The target is a glutaredoxin domain-containing protein from rosids.

Target sequence: MEKISNLLEDKPVVIFSRSSCCMSHTIKSLISGYGANPTVYELDEMSNGPEIERALVELGCKPTVPAVFIGQQLIGGANQLMSLQVRNQLASLLRRAGAIWI

Starting binder sequence: SISNLARRARRIAASYTRSSSFEDILKEILNLVISFSPGRAKELEEHYYEFAENVKEFKEEMEEKGEDEERVFKTTKLMIKSFADFLVSFVAQ

The two are predicted to dock like this:
């Protein structure tokens, strides 16, 4: 948990992903499309990636990636983010977190 | 060329309609990209199966919750377009 909190500090949107994950690409594209600049951690490119992945499992992330945090709160994976998109709730969530303006 | 492949893949993604099978559209994109880079067919197929399962699970959850069909369709179309872009970028490396 401490490792996750440090990675989230001062970042409105954080995505934990793996470079080989297509759904992570979808999530990055969707969030960027709102004008946000998500901070992306590619766990397969980080030496402490396995440790971070273990922490995500402890938070209940299944699958462990993609895992999306907005305003330092775990949103979940791709399905949870797409559900917010279907409900027209994603833009307001990003705005409240300071990830987009207007 | 890569830019021509991208244009063709996006055209297939845009052909998705409410009467279409999303699996069929994803498969058309897969086959197009495989024809461009046949030596990577196994990796591309693995991406197709994983992504198709994710879209299926998403659509089943939205249907189960009774979400608006128009918004589910539009979101699914975005996912399919993203798949096209991903596969093209995958073979461009």
């Amino acid at each position: 948990m401490e490792k996750i909190s440090n990675l989230l500090e001062d970042k409105p949107v954080v995505i934990f992903s793996r470079s080989s994950c297509c759904m992570s690409h979808t999530i990055k594209s969707l969030i960027s499309g709102y004008g946000a600049n998500p901070t992306v951690y590619e766990l397969d490119e980080m030496s402490n990636g396995p440790e971070i992945e273990r922490a995500l499992v402890e938070l209940g992330c299944k699958p462990t990636v993609p895992a999306v945090f907005i305003g330092q709160q775990l949103i979940g994976g791709a399905n949870q983010l797409m559900s917010l998109q279907v409900r027209n709730q994603l833009a307001s969530l990003l705005r409240r977190a300071g990830a987009i303006w207007i | 060329s890569i830019s021509n492949l991208a244009r063709r893949a996006r055209r297939i993604a845009a052909s998705y309609t409410r009467s279409s099978s999303f699996e069929d559209i994803l498969k058309e994109i897969l086959n197009l990209v495989i024809s461009f880079s046949p030596g990577r067919a196994k990796e591309l197929e693995e991406h197709y199966y994983e992504f198709a399962e994710n879209v299926k699970e998403f659509k089943e959850e939205m249907e189960e919750k009774g979400e608006d069909e128009e918004r589910v369709f539009k979101t699914t179309k975005l996912m399919i377009k993203s798949f096209a872009d991903f596969l093209v970028s995958f073979v461009a490396q």

All structures and binding outcomes here are computed predictions, not measurements.

## Variant 1

Binder Asn54 rests against target Met23, while binder Ser89 has no steady partner. What do N54G and S89K do?

Result: The pair is predicted to stabilize the complex, and this variant becomes the current lead. Gly54 only grazes target Met23 and Asn79, Lys89 makes no lasting contact, and binder Glu61 gains a hydrogen bond to target Asn79. Removing a side chain may allow a closer approach, though neither change is tested alone.

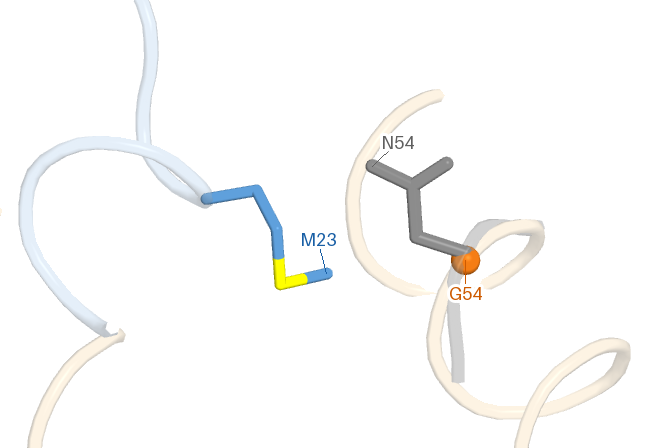
N54G beside target Met23, with the old side chain in gray, the new residue in orange and the target in blue. Throughout, dashed lines are the polar contacts of just the one model drawn; the discussion ignores those that don't recur across predictions.

## Variant 2

Binder Phe58 lies against target Met82 and Val86, and binder Phe83 against target Cys22. How do F58H and F83V fare?

Result: They are predicted to destabilize the complex greatly, so the lead stays. The binder cannot be placed reliably, but smaller, more polar histidine may suit that nonpolar patch poorly.

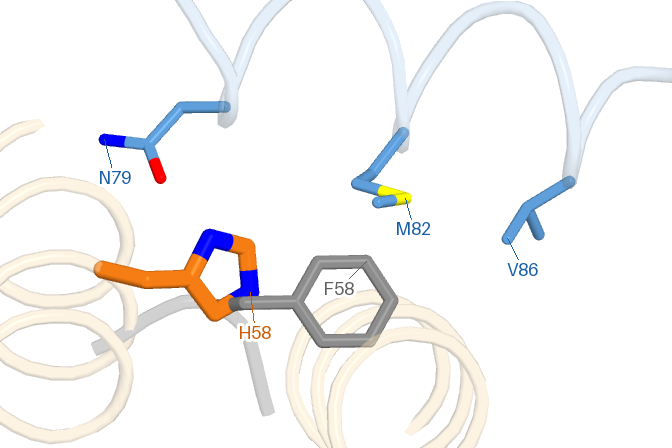
F58H with target Asn79, Met82 and Val86.

## Variant 3

Binder Phe51 touches target Cys22 and Met23, and binder Met79 touches target Met23 and Met82. What follows from F51W and M79I?

Result: Strong destabilization is predicted, and both are dropped. No dependable arrangement emerges to explain it, although bulky tryptophan or branched isoleucine could fit badly around target Met23.

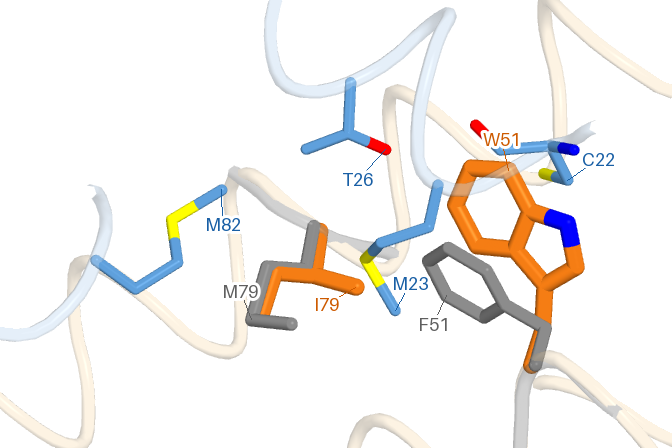
F51W and M79I overlaid on the lead's pose, with target Cys22, Met23, Thr26 and Met82.

## Variant 4

Binder Met62 contacts target Ser83 and Val86. In a binder loop, Glu67 touches target Val86 and forms a salt bridge with target Arg87. What happens with M62Y and E67L?

Result: This variant is predicted to destabilize the complex and is set aside. Tyr62 hydrogen-bonds to target Ser83, and binder Arg71 to target Gln85 and Asn88. These gains apparently fail to offset losing the salt bridge, binder Glu61's hydrogen bond and some cover over target Val86.

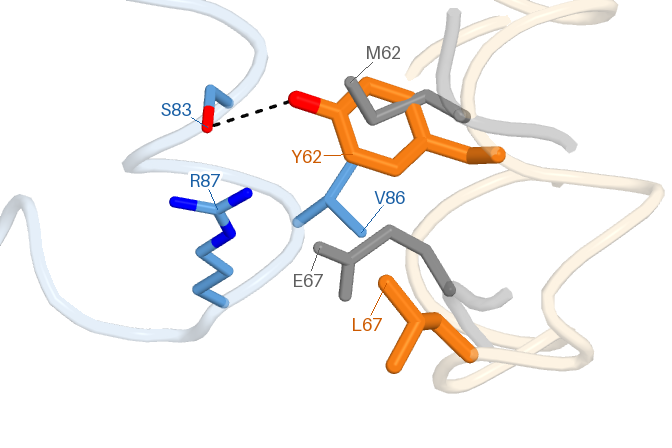
M62Y and E67L with target Ser83, Val86 and Arg87.

## Variant 5

Binder Glu67 pairs with target Arg87, while binder Phe86 spans target Ser20, Cys21, Cys22 and His25. What is the effect of E67R and F86R?

Result: Predicted stability is about the same, and the lead is kept. Arg67 puts a like charge near target Arg87, but binder Arg86 and His47 hydrogen-bond to the target backbone at Ser19 and Ser20, respectively. Gains and losses may cancel.

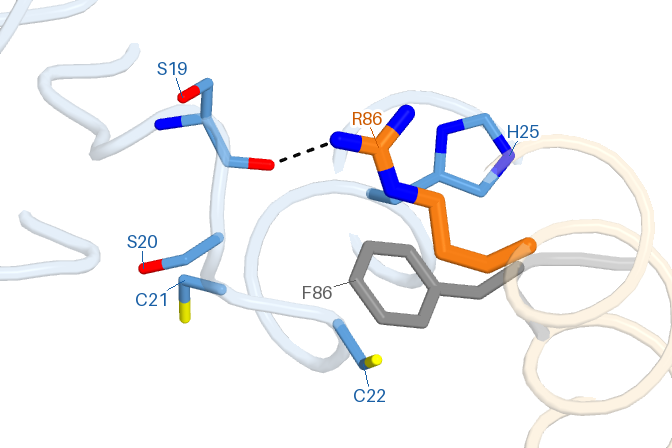
F86R with target Ser19 to Cys22 and His25.

## Variant 6

Binder Phe58 covers target Met82 and Val86, and binder Phe86 the patch around target Cys22. Where do F58V and F86Y leave the complex?

Result: It is predicted to be far less stable, so neither is kept. Val58 no longer reaches target Val86, and binder Val72 loses that contact too. Tyr86 hydrogen-bonds to the backbone of target Ser20, which seems too little to repay the thinner packing.

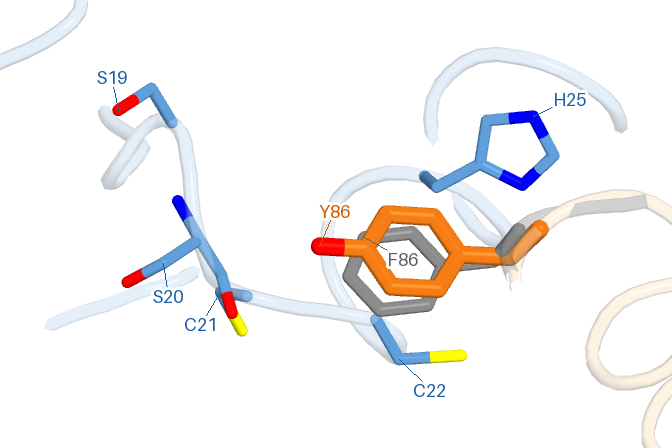
F86Y with target Ser19 to Cys22 and His25.

## Variant 7

Binder Gly54 skims target Met23 and Asn79, and binder Phe86 reaches from target Ser20 to His25. How do G54Q and F86V compare with the current lead?

Result: They are predicted to destabilize the complex and are discarded. Gln54 meets target Met23, while binder Val86 keeps target Cys22 and His25 but loses Ser20 and Cys21. Added bulk at the first site or shorter reach at the second could be responsible.

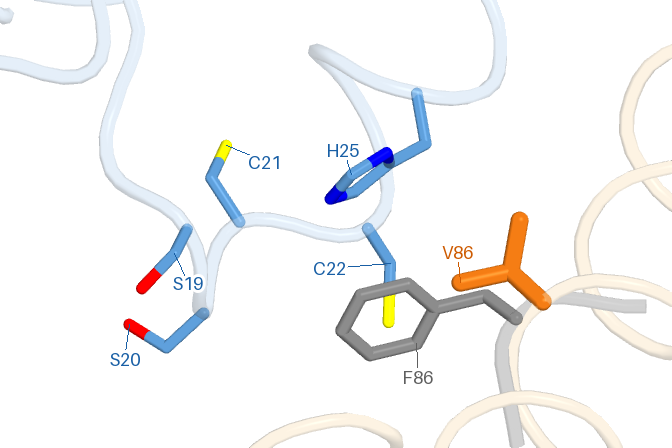
F86V with target Ser19 to Cys22 and His25.

## Variant 8

Binder Met79 bridges target Met23 and Met82, and binder Ser82 hydrogen-bonds to target Thr26. What do M79L and S82H bring?

Result: The prediction is a destabilized complex, leaving the lead in place. Leu79 loses target Met23, and His82 touches target Thr26, Ser29 and Leu30 without the hydrogen bond. Broader contact probably does not make up for those losses.

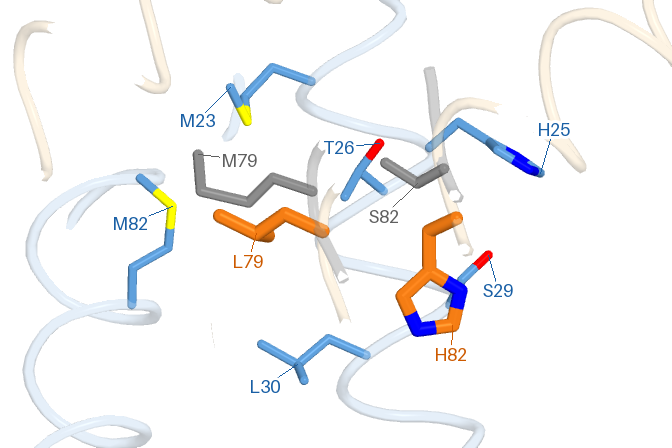
M79L and S82H with target Met23, Thr26, Ser29, Leu30 and Met82.

## Variant 9

Binder Arg71 leans on target Val86, and binder Phe86 on target Ser20 to Cys22 and His25. What comes of R71K with F86V?

Result: Together they are predicted to destabilize the complex sharply, and neither carries forward. Lys71 retains its partner, while binder Val86 again loses target Ser20 and Cys21. The contacts do not explain why the penalty exceeds that of variant 7.

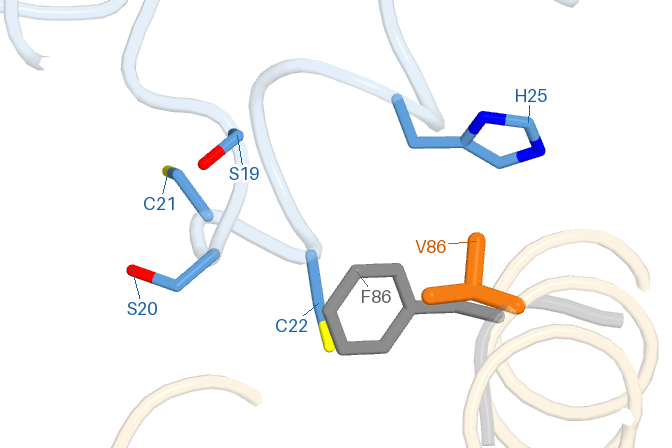
F86V beside target Ser19 to Cys22 and His25.

## Variant 10

Binder Glu67 engages target Val86 and Arg87, whereas binder Asp85 just brushes target His25. How does the complex respond to E67L and D85Y?

Result: It is predicted to lose stability, and the lead stands. Leu67 keeps both neighbors but cannot form a salt bridge, and Tyr85 finds no steady partner. The missing charge pair is a plausible cause, here without the new hydrogen bonds of variant 5.

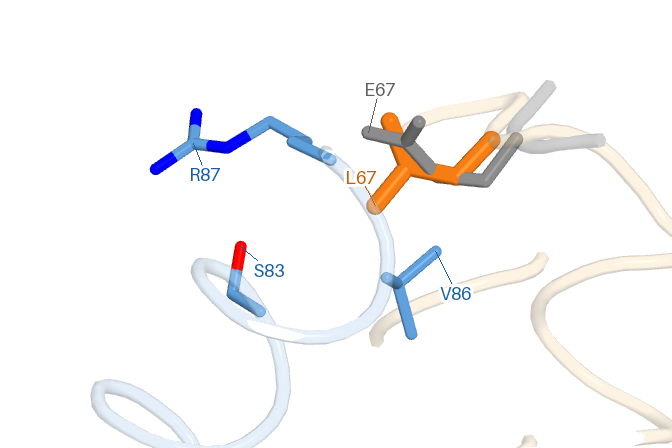
E67L with target Ser83, Val86 and Arg87.

## Variant 11

Binder Leu78 hardly reaches target Gln85, and binder Met79 sits against target Met23 and Met82. What do L78F and M79F do?

Result: They are predicted to stabilize the complex, and both enter the current lead. Phe78 lies across target Thr26, Ser29, Leu30 and Met82, while Phe79 keeps both methionines and adds target Thr26. The rings likely bury more of the target's helical surface.

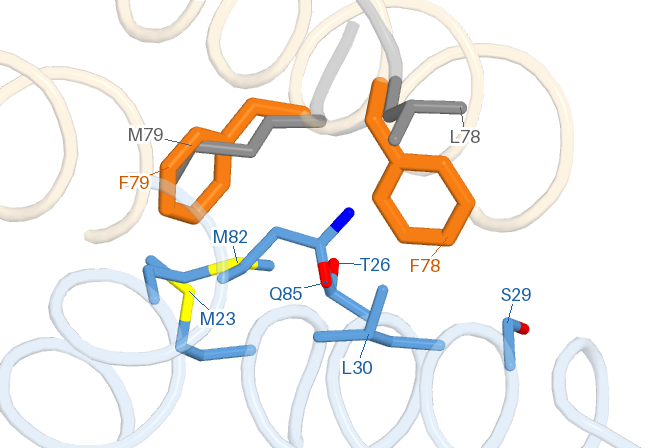
L78F and M79F with target Met23, Thr26, Ser29, Leu30, Met82 and Gln85.

## Variant 12

Binder Phe79 contacts target Met23, Thr26 and Met82, and binder Ser82 hydrogen-bonds to that threonine. What happens with F79V and S82V?

Result: A large destabilization is predicted, and both are rejected. Val79 loses the methionines, Val82 lacks the hydroxyl for the hydrogen bond, and binder Thr75 and Phe78 let go of target Met82. The middle of the interface appears to loosen.

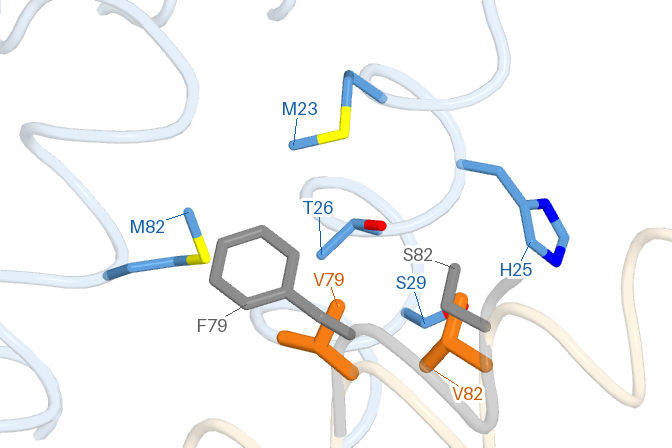
F79V and S82V with target Met23, His25, Thr26 and Met82.

## Variant 13

Binder Phe51 meets target Cys22 and Met23, and binder Thr75 meets target Met82 and Val86. How do F51Y and T75Y fare?

Result: Predicted stability is essentially unchanged, so the lead remains. Tyr51 hydrogen-bonds to target Thr26 and Tyr75 to target Gln85. Binder Arg71 also gains hydrogen bonds, while binder Val72 loses target Val86. New polar bonds may only repay the cost of displacing water.

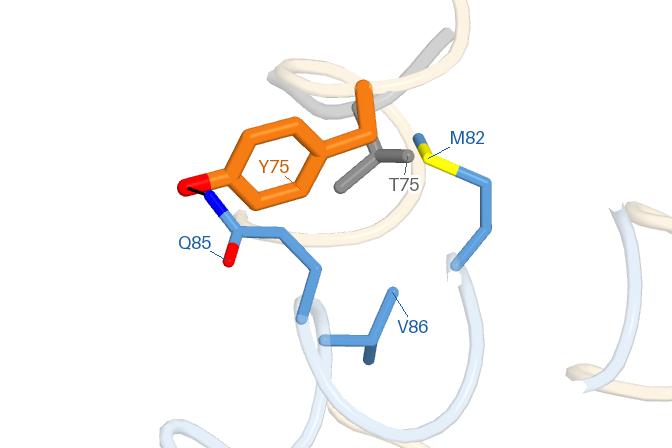
T75Y with target Met82, Gln85 and Val86.

## Variant 14

Binder Ser82 bonds to target Thr26, near binder Phe86 on target Ser20 to Cys22 and His25. What follows from S82Y and F86I?

Result: The pair is predicted to destabilize the complex severely and is dropped. Tyr82 loses the hydrogen bond, Ile86 loses target Ser20 and Cys21, and binder Phe78 sheds most of its contacts. Tyrosine may crowd that neighboring ring.

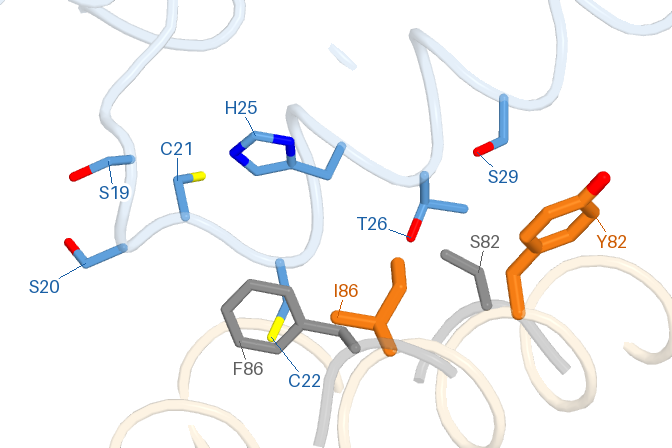
S82Y and F86I with target Ser19 to Cys22, His25, Thr26 and Ser29.

## Variant 15

Binder Phe58 presses on target Met82 and Val86, while binder Phe83 now only grazes target Cys22. What is the effect of F58Q and F83R?

Result: The complex is predicted to be greatly destabilized, and the lead holds. With no trustworthy placement, the cause is uncertain. Polar replacements for these rings could weaken the interface or the binder's own fold.

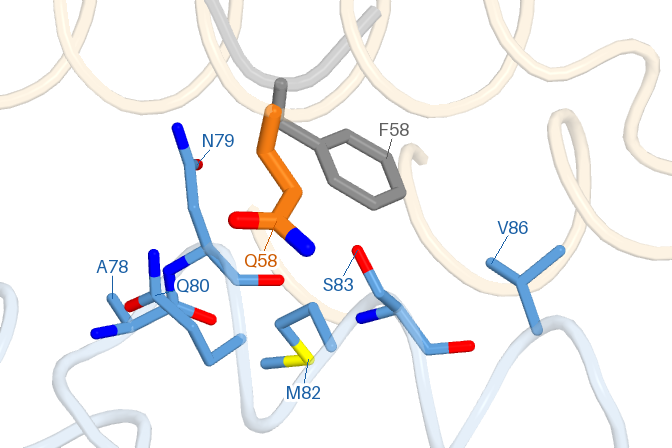
F58Q overlaid on the lead's pose, with target Asn79, Met82, Ser83 and Val86.

## Variant 16

Binder Arg71 borders target Val86, and binder Phe86 covers the region around target Cys22. What do R71Y and F86V bring?

Result: They are predicted to destabilize the complex strongly and are not kept. Tyr71 still touches target Val86, but binder Val72 does not, and binder Glu67 no longer nestles against target Arg87. Binder Val86 also misses target Ser20 and Cys21, so both ends of the interface may suffer.

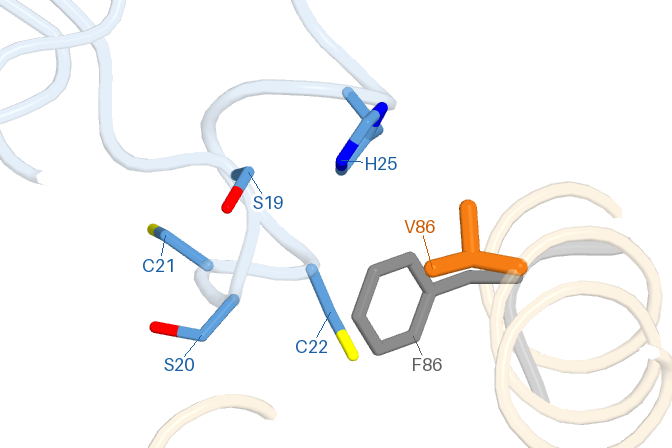
F86V near target Ser19 to Cys22 and His25.

## Variant 17

Binder Phe51 touches target Cys22 and Met23, and binder Phe79 touches target Met23, Thr26 and Met82. Where do F51Y and F79M leave the complex?

Result: They are predicted to stabilize it, making this variant the current lead. Tyr51 keeps its contacts and adds a hydrogen bond to target Thr26. Met79 holds both target methionines, though binder Phe78 loses target Met82. Since the same bond accompanies no net gain in variant 13, its value may depend on the surrounding side chains.

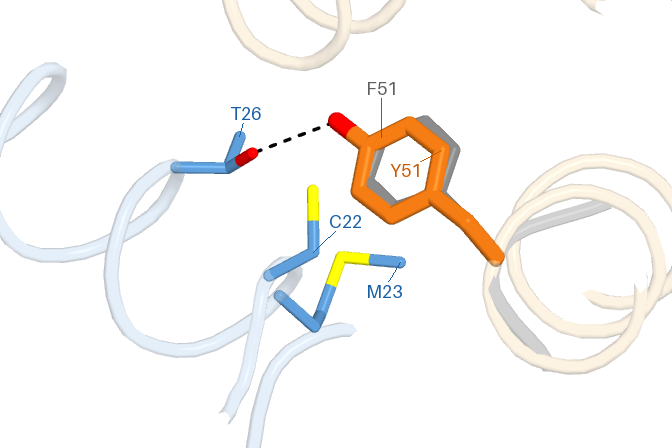
F51Y with target Cys22, Met23 and Thr26.

## Variant 18

Binder Phe58 rests on target Met82 and Val86, and binder Phe86 on target Cys21, Cys22 and His25. What comes of F58N and F86L?

Result: Heavy destabilization is predicted, and neither is adopted. The modelled arrangement is too uncertain to read, but losing both rings probably removes important nonpolar packing.

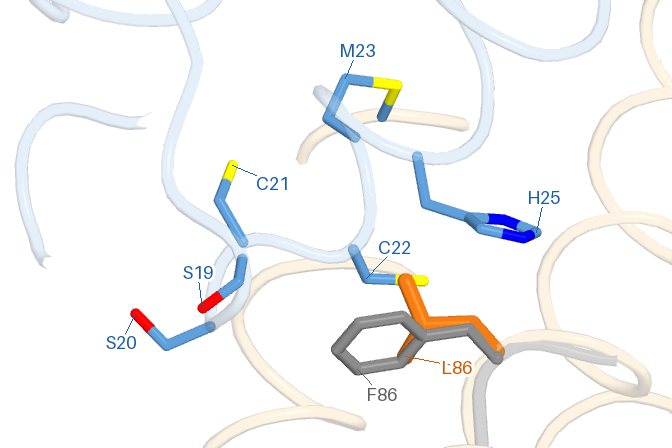
F86L overlaid on the lead's pose, with target Ser19 to Met23 and His25.

## What the predictions favor

Variant 17 is the best overall and is predicted to form a far more stable complex than the starting binder. It carries F51Y, N54G, L78F and S89K, with position 79 back at methionine.

Final sequence: SISNLARRARRIAASYTRSSSFEDILKEILNLVISFSPGRAKELEEHYYEYAEGVKEFKEEMEEKGEDEERVFKTTKFMIKSFADFLVKFVAQ

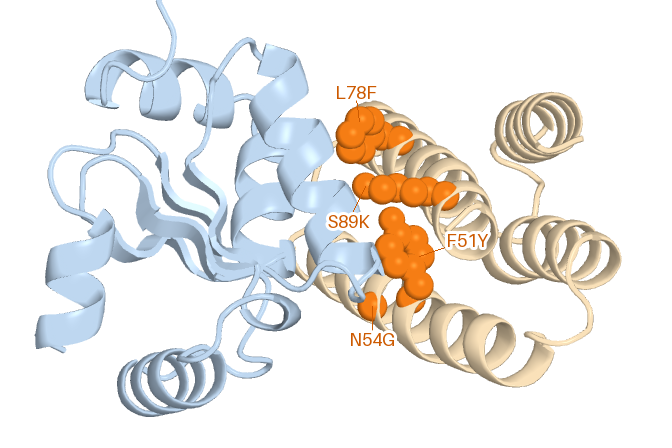
The whole final complex, with the target in pale blue, the binder in pale orange and side chains that differ from the start as orange spheres.

Because the changes come in pairs, preferences at single positions are inferences. The predictions favor aromatic cover: binder Phe58 over target Met82 and Val86, Phe78 over target Thr26, Ser29 and Leu30, and Phe86 over target Cys21, Cys22 and His25. Binder position 79 does best with methionine or phenylalanine, which reach both target Met23 and Met82.

Around this packing, they favor binder Tyr51 and a small Ser82 hydrogen-bonding to target Thr26, glycine at binder position 54, binder Glu61 bonding to target Asn79, and binder Glu67 pairing with target Arg87. They disfavor smaller or polar residues at binder position 58, branched ones at 79, larger ones at 82, leucine at 67, and valine, isoleucine or leucine at 86, where arginine is tolerated alongside E67R. Extra hydrogen bonds appear to offer little when they cost nonpolar contact.